Recognition of a MutT-like domain by a helical minibinder

The starting design is a 74-residue minibinder with two helices, and the prediction finds no definite way for it to sit on its target, a MutT-like domain protein from Beutenbergiaceae. All structures and binding effects described here are computed, and none is measured.

Target sequence: MSTTADTAHPGDRPRVSGYVVVTRQRGGGTSGGGEENGGEPRDDVAGGTEVLLAHLSQAPDRDLPDAWTLPGGGLEHGEHPREAAVREVAEETGLVVVVGEQLGIDSLVHDSSHGPSHALRVVYRGDVVGGELRPEPDGSTDEAAWIPLARLGSLPLVELARTALAWAGLPTPGPSEP

Starting binder sequence: MSRLARVRSQLRRRINTFLMIAGALRKALDDPRVSDDFLEAIFPNLLESADSVRRVFREFLRVRREVARGGGGR

Every change is made in the binder. Each variant is built on the best design so far, called the incumbent, and is compared with it.

1. R14I in helix 1, combined with N45I in helix 2, scores below the starting design. Both changes replace a polar side chain with a branched hydrocarbon. Neither design is reliably placed on the target, so the loss cannot be traced to a contact or to either change alone. Both are discarded.

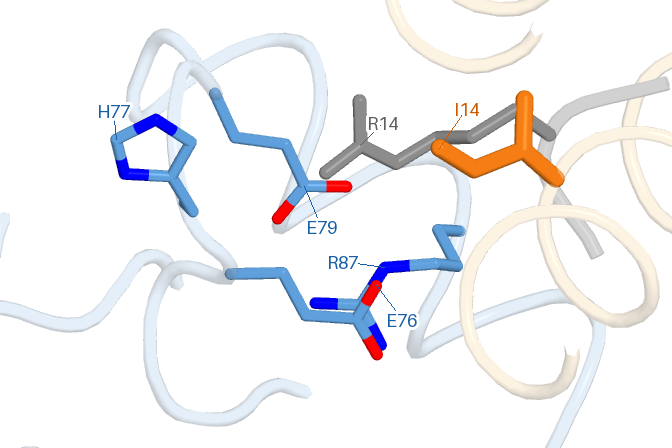
R14I near target E76, H77, E79 and R87, with the old side chain in gray, the new one in orange and target residues in blue. Dashes in these pictures mark polar contacts in a single prediction; the discussion ignores those that don't recur across predictions.

2. R14H is predicted to be neutral. Histidine is shorter than arginine and mostly uncharged, but with the binder's position unsettled before and after, this says little about what the site needs. The incumbent keeps R14.

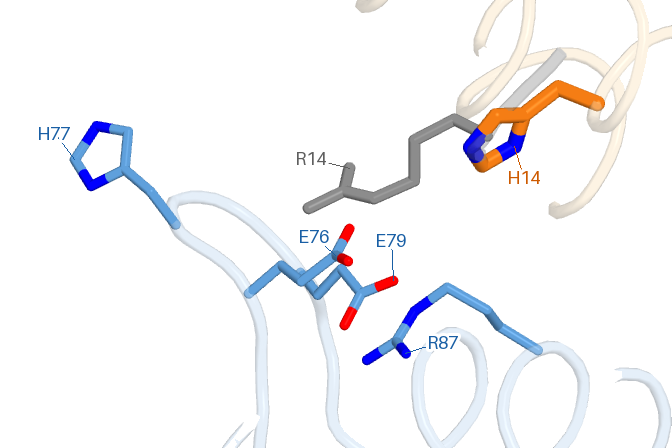
R14H with target E76, H77, E79 and R87.

3. T17S, in helix 1, scores about level with the incumbent. Serine keeps the hydroxyl of threonine and gives up its methyl group. No clear binding mode emerges, and T17 stays.

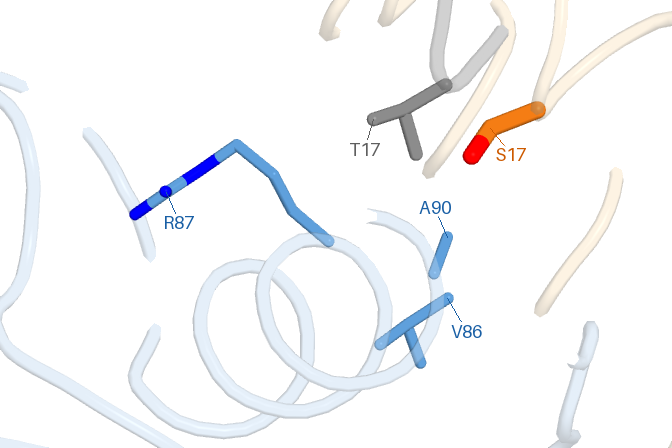
T17S with target V86, R87 and A90.

4. The pair I21V and S52T comes out behind in the prediction. The first change shortens a hydrophobic side chain in helix 1, and the second adds a methyl group in helix 2. There are no dependable contacts to explain the result, and neither change is kept.

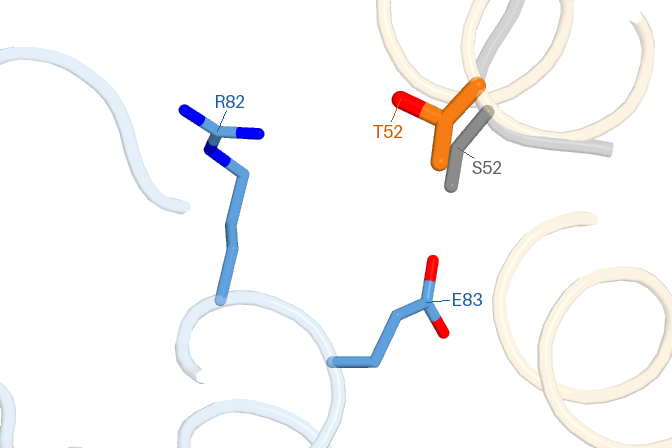
S52T beside target R82 and E83, with the old binder laid onto the new pose.

5. With A41G, the prediction is essentially unchanged. Glycine generally makes a helix more flexible, but no such cost is evident in helix 2 while the binder's placement remains uncertain. The starting design is still the incumbent.

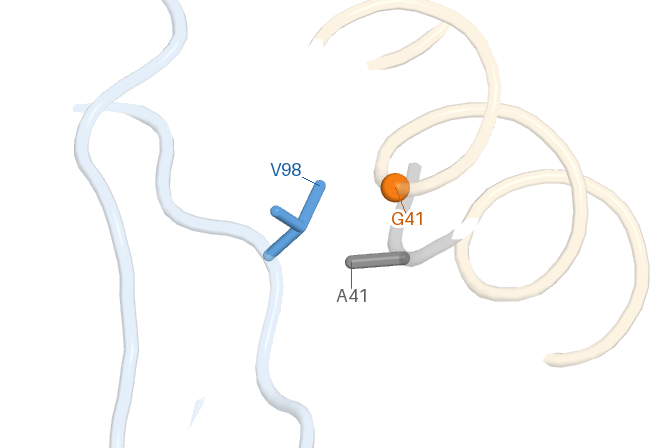
A41G with target V98.

6. A24L is predicted to be deleterious. It puts a larger hydrophobic side chain on helix 1 without giving the binder a defined seat on the target, so the structural cause is unclear. A24 is retained.

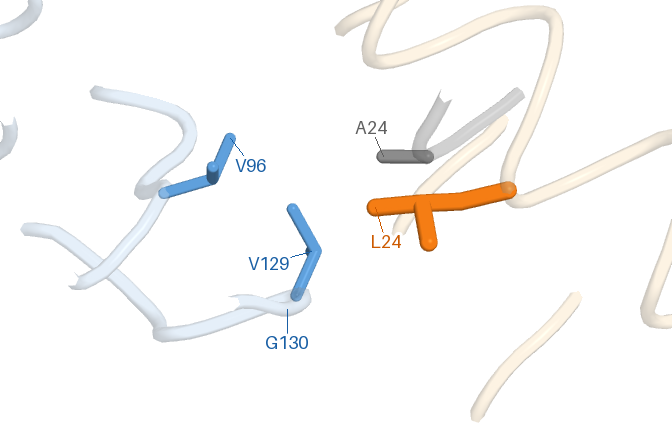
A24L with target V96, V129 and G130.

7. S9R, in helix 1, scores above the starting design and becomes the incumbent. The binder now takes up a defined position, with helix 1 against target E76, E79 and R87, yet R9 itself makes no lasting contact with the target. Because this target surface is rich in glutamate, long-range attraction to the added positive charge is a plausible reason.

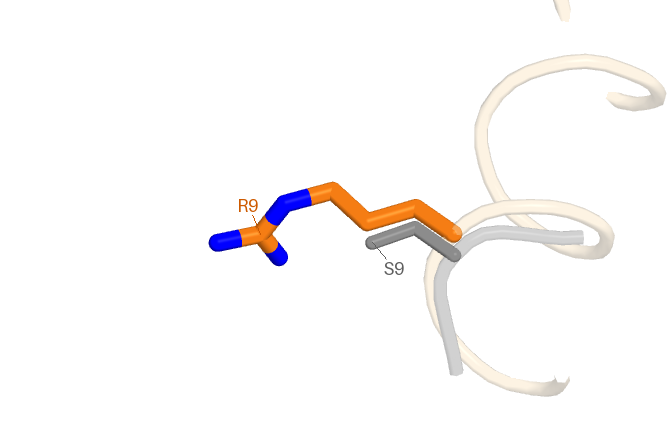
S9R, with no target residue close enough to be drawn.

8. Q10I is predicted to destabilize the complex. In the incumbent, Q10 of helix 1 rests against target E76, whereas with isoleucine the binder loses its defined position. A polar amide probably makes a better neighbor for a carboxylate than a branched hydrocarbon does. Q10 stays.

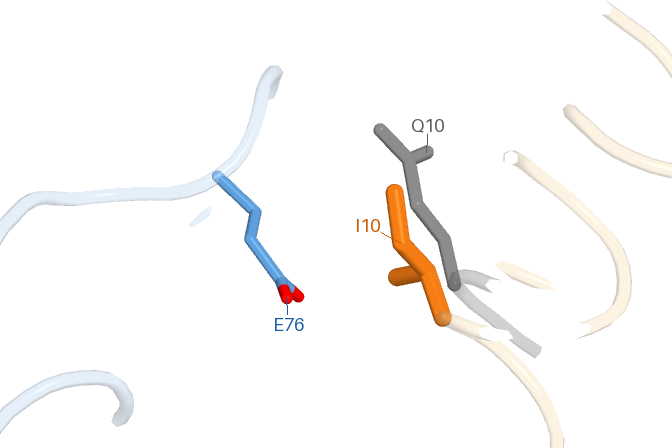
Q10I with target E76.

9. R13F comes out about even with the incumbent and is not adopted. R13, in helix 1, forms salt bridges with target E76 and E91 while lying against the similarly charged target R87. Phenylalanine instead packs against target A90 and E91, and the binder shifts. Binder M20 gains contact with target G130 and G131, and binder I21 with target V98, while binder Q10, R14 and T17 lose their packing against target E76, E79 and R87, respectively. The new packing appears to offset the lost interactions.

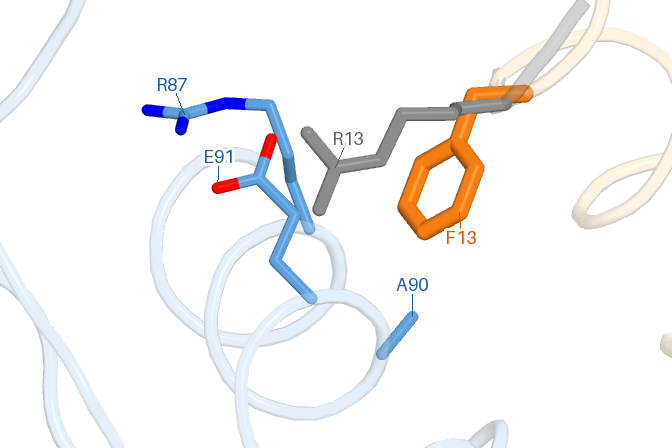
R13F beside target R87, A90 and E91, with the old binder laid onto the new pose.

10. V34R, in the loop between the helices, is predicted to be beneficial and is carried forward. Neither side chain engages the target consistently, so contacts do not explain the gain. Arginine may suit a loop better than valine, or it may add to the attraction toward the acidic target.

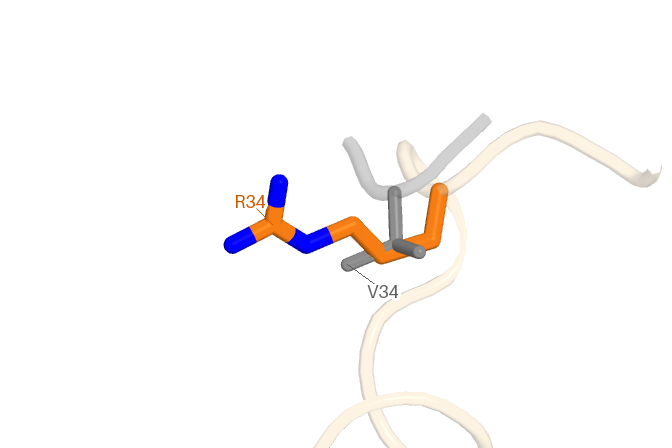
V34R, with no target residue near enough to show.

11. N45Q is predicted to stabilize the complex, and this variant becomes the incumbent. N45, in helix 2, touches only target V98. Glutamine keeps that contact, adds packing against target V86, and hydrogen-bonds to the backbone of target V97 and V99. Its extra methylene seems to bring the amide within reach of the target strand. Even a run of valines offers polar partners through its main chain.

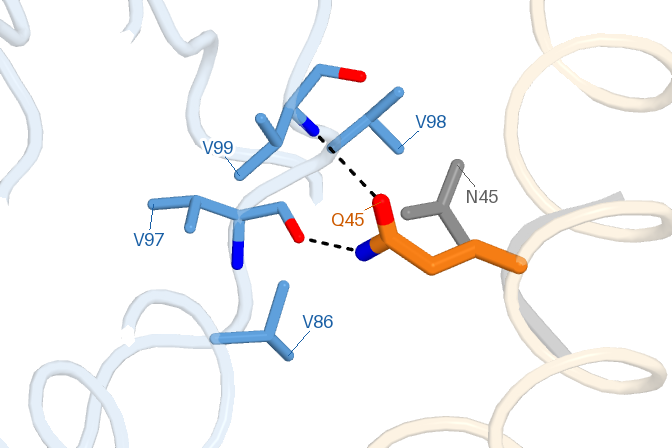
N45Q with target V86, V97, V98 and V99.

12. Together, R14L and E48D score below the incumbent. Binder R14 forms salt bridges with target E76 and E79, whereas leucine only grazes target E79 and R87. In helix 2, shortening E48 to aspartate loses a salt bridge with target R82 but leaves a negative charge beside target E83. Binder Q45 also slips away from target V86. The lost ion pairs are a likely cause, though the two changes cannot be weighed separately. Both are dropped.

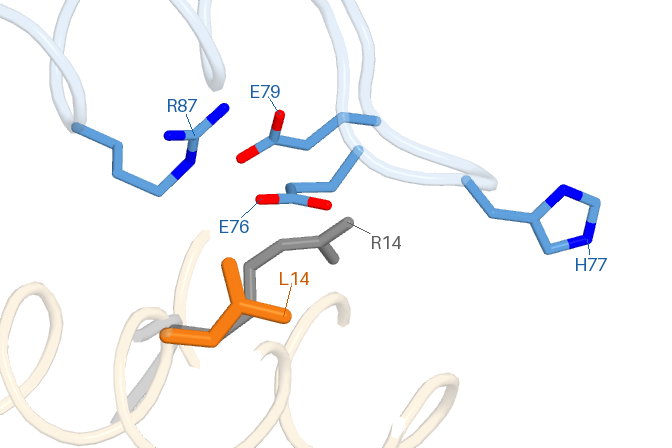
R14L with target E76, H77, E79 and R87.

13. I21Y comes out far behind in the prediction. I21, in helix 1, lies against target V96. Tyrosine preserves that contact, reaches target V86 and hydrogen-bonds to the backbone of target V97. Around it, however, binder T17, A24 and Q45 lose their packing against target R87, V96 and V86, respectively. The large ring probably props the surfaces apart, gaining contacts at its neighbors' expense. I21 is retained.

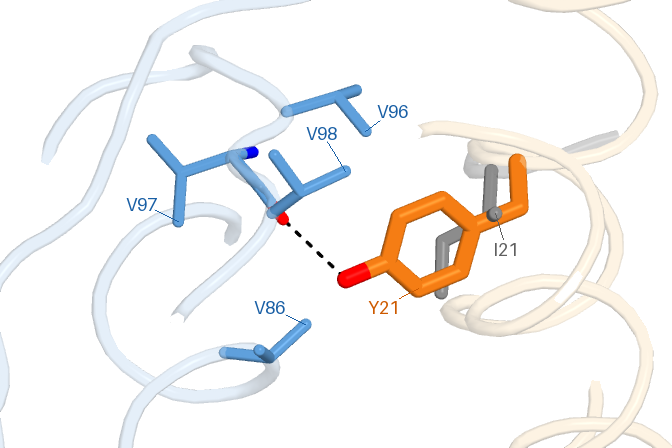
I21Y with target V86, V96, V97 and V98.

14. R13E is predicted to be strongly deleterious and is discarded. In the current incumbent, R13 forms salt bridges with target E76, E88 and E91. Glutamate removes them and sets a negative charge near target E76 and E91. Helix 2 is affected too, as binder Q45 leaves target V86 and binder S52 loses its hydrogen bond to target E83. Since uncharged phenylalanine is tolerated here in an earlier incumbent, repulsion probably matters in addition to the missing salt bridges.

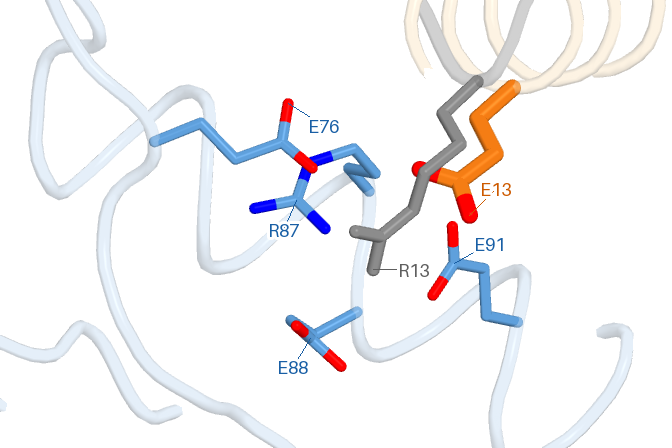
R13E with target E76, R87, E88 and E91.

15. R14Y scores below the incumbent. Tyrosine lies against target E76, E79 and R87 and hydrogen-bonds to E79, but it cannot reproduce the salt bridges that arginine makes to the two glutamates. Nearby, binder Q10 trades packing for a hydrogen bond with target E76, and binder R13 loses its contact with target R87 and its salt bridge with target E88. In this binding mode, charge pairing appears to be worth more than broad aromatic contact. R14 stays.

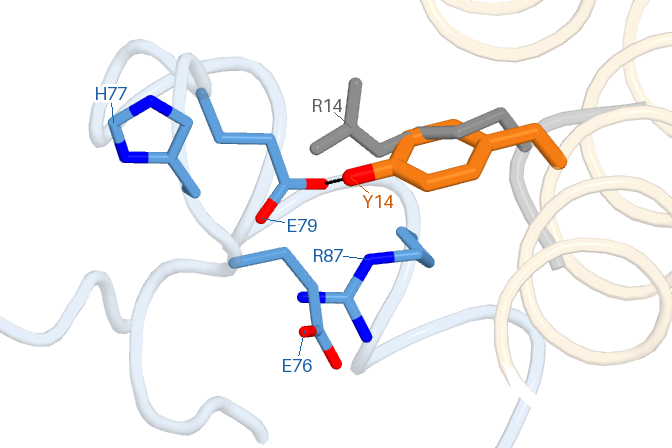
R14Y with target E76, H77, E79 and R87.

16. D36A and E40R, both in helix 2, together come out ahead in the prediction and join the incumbent. Neither position holds a persistent target contact before or after. Removing two acidic groups and adding a basic one may improve the overall charge match with the target, but the share of each change is unknown.

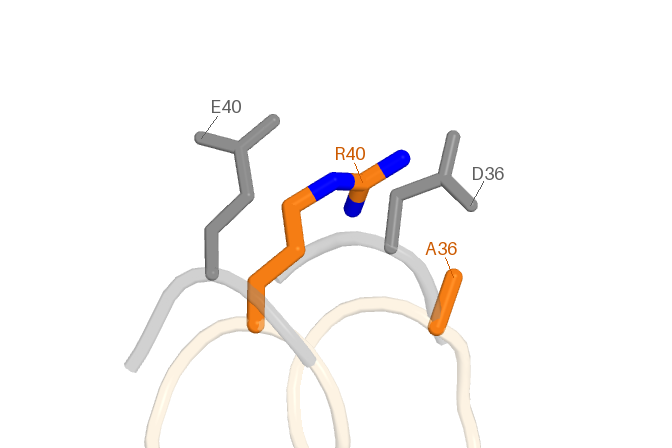
D36A and E40R, with no target residue close enough to be drawn.

17. The combination of A68R, late in helix 2, and G73R, in the terminal loop, is predicted to be neutral. Old and new residues alike lack regular contact with the target. Added positive charge therefore does not always help, perhaps because its location matters or because the binder already has enough. The incumbent is unchanged.

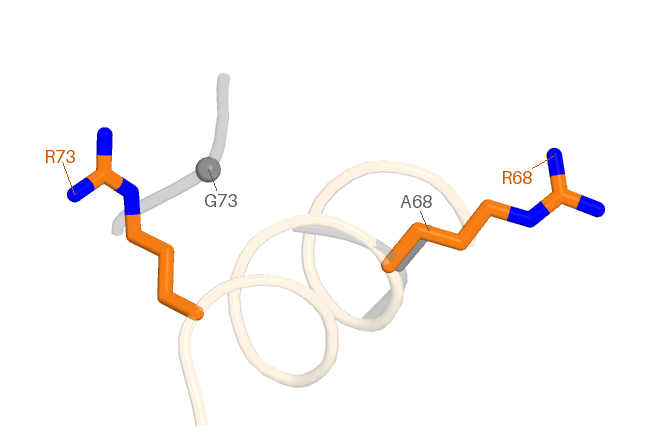
A68R and G73R, with no target residue near enough to show.

18. A24W is predicted to destabilize the complex severely. The methyl group of binder A24 sits against target V96, and with tryptophan in its place the binder no longer docks in a definite way. The indole is probably too large for this close approach, a reading consistent with the earlier loss from leucine. A24 is kept.

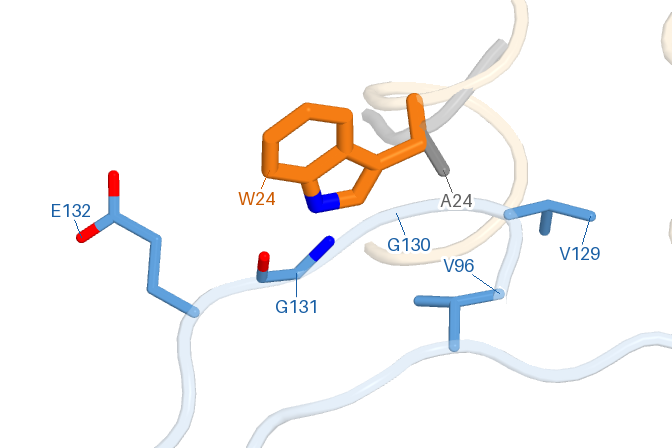
A24W with target V96, V129, G130, G131 and E132.

The best design overall is variant 16, which carries S9R, V34R, D36A, E40R and N45Q. It scores far above the starting design, and its interface is predicted with confidence.

Final binder sequence: MSRLARVRRQLRRRINTFLMIAGALRKALDDPRRSADFLRAIFPQLLESADSVRRVFREFLRVRREVARGGGGR

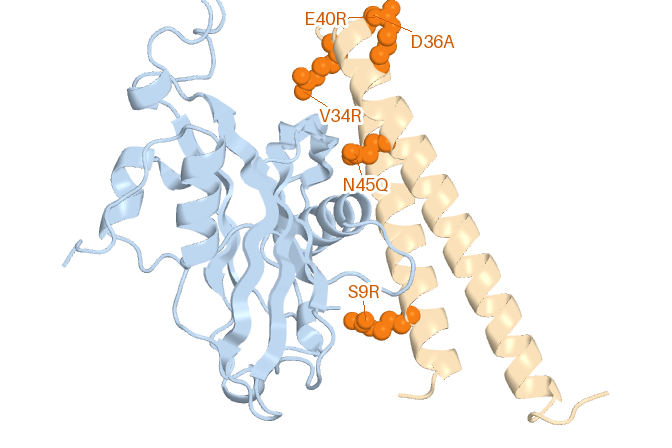
The whole final complex, with the target in pale blue, the binder in pale orange and the side chains that differ from the start as orange spheres.

The predictions favor a binder that meets the target's acidic patch with positive and polar side chains. Binder R13 pairs with target E76, E88 and E91, binder R14 pairs with target E76 and E79, and binder Q10 rests against target E76. On helix 2, S52 and R55 engage target E83, and R55 also hydrogen-bonds to the backbone of target G78, although no variant isolates either residue. A more positive charge around binder positions 9 and 34 to 40 is favored without direct contact, while extra arginines near the C-terminus bring no predicted gain.

Against the target's valine-rich strands, the predictions favor a close fit. Binder M20, I21 and the small A24 gather around target V96, and binder F38 and I42 cover target V129, though positions 20, 38 and 42 are untested. Binder position 45 is better served by glutamine than by asparagine, apparently because it reaches the strand backbone. The changes to avoid in the binder are a negative charge at 13, isoleucine at 10, loss of the salt bridges at 14, and bulky side chains at 21 or 24.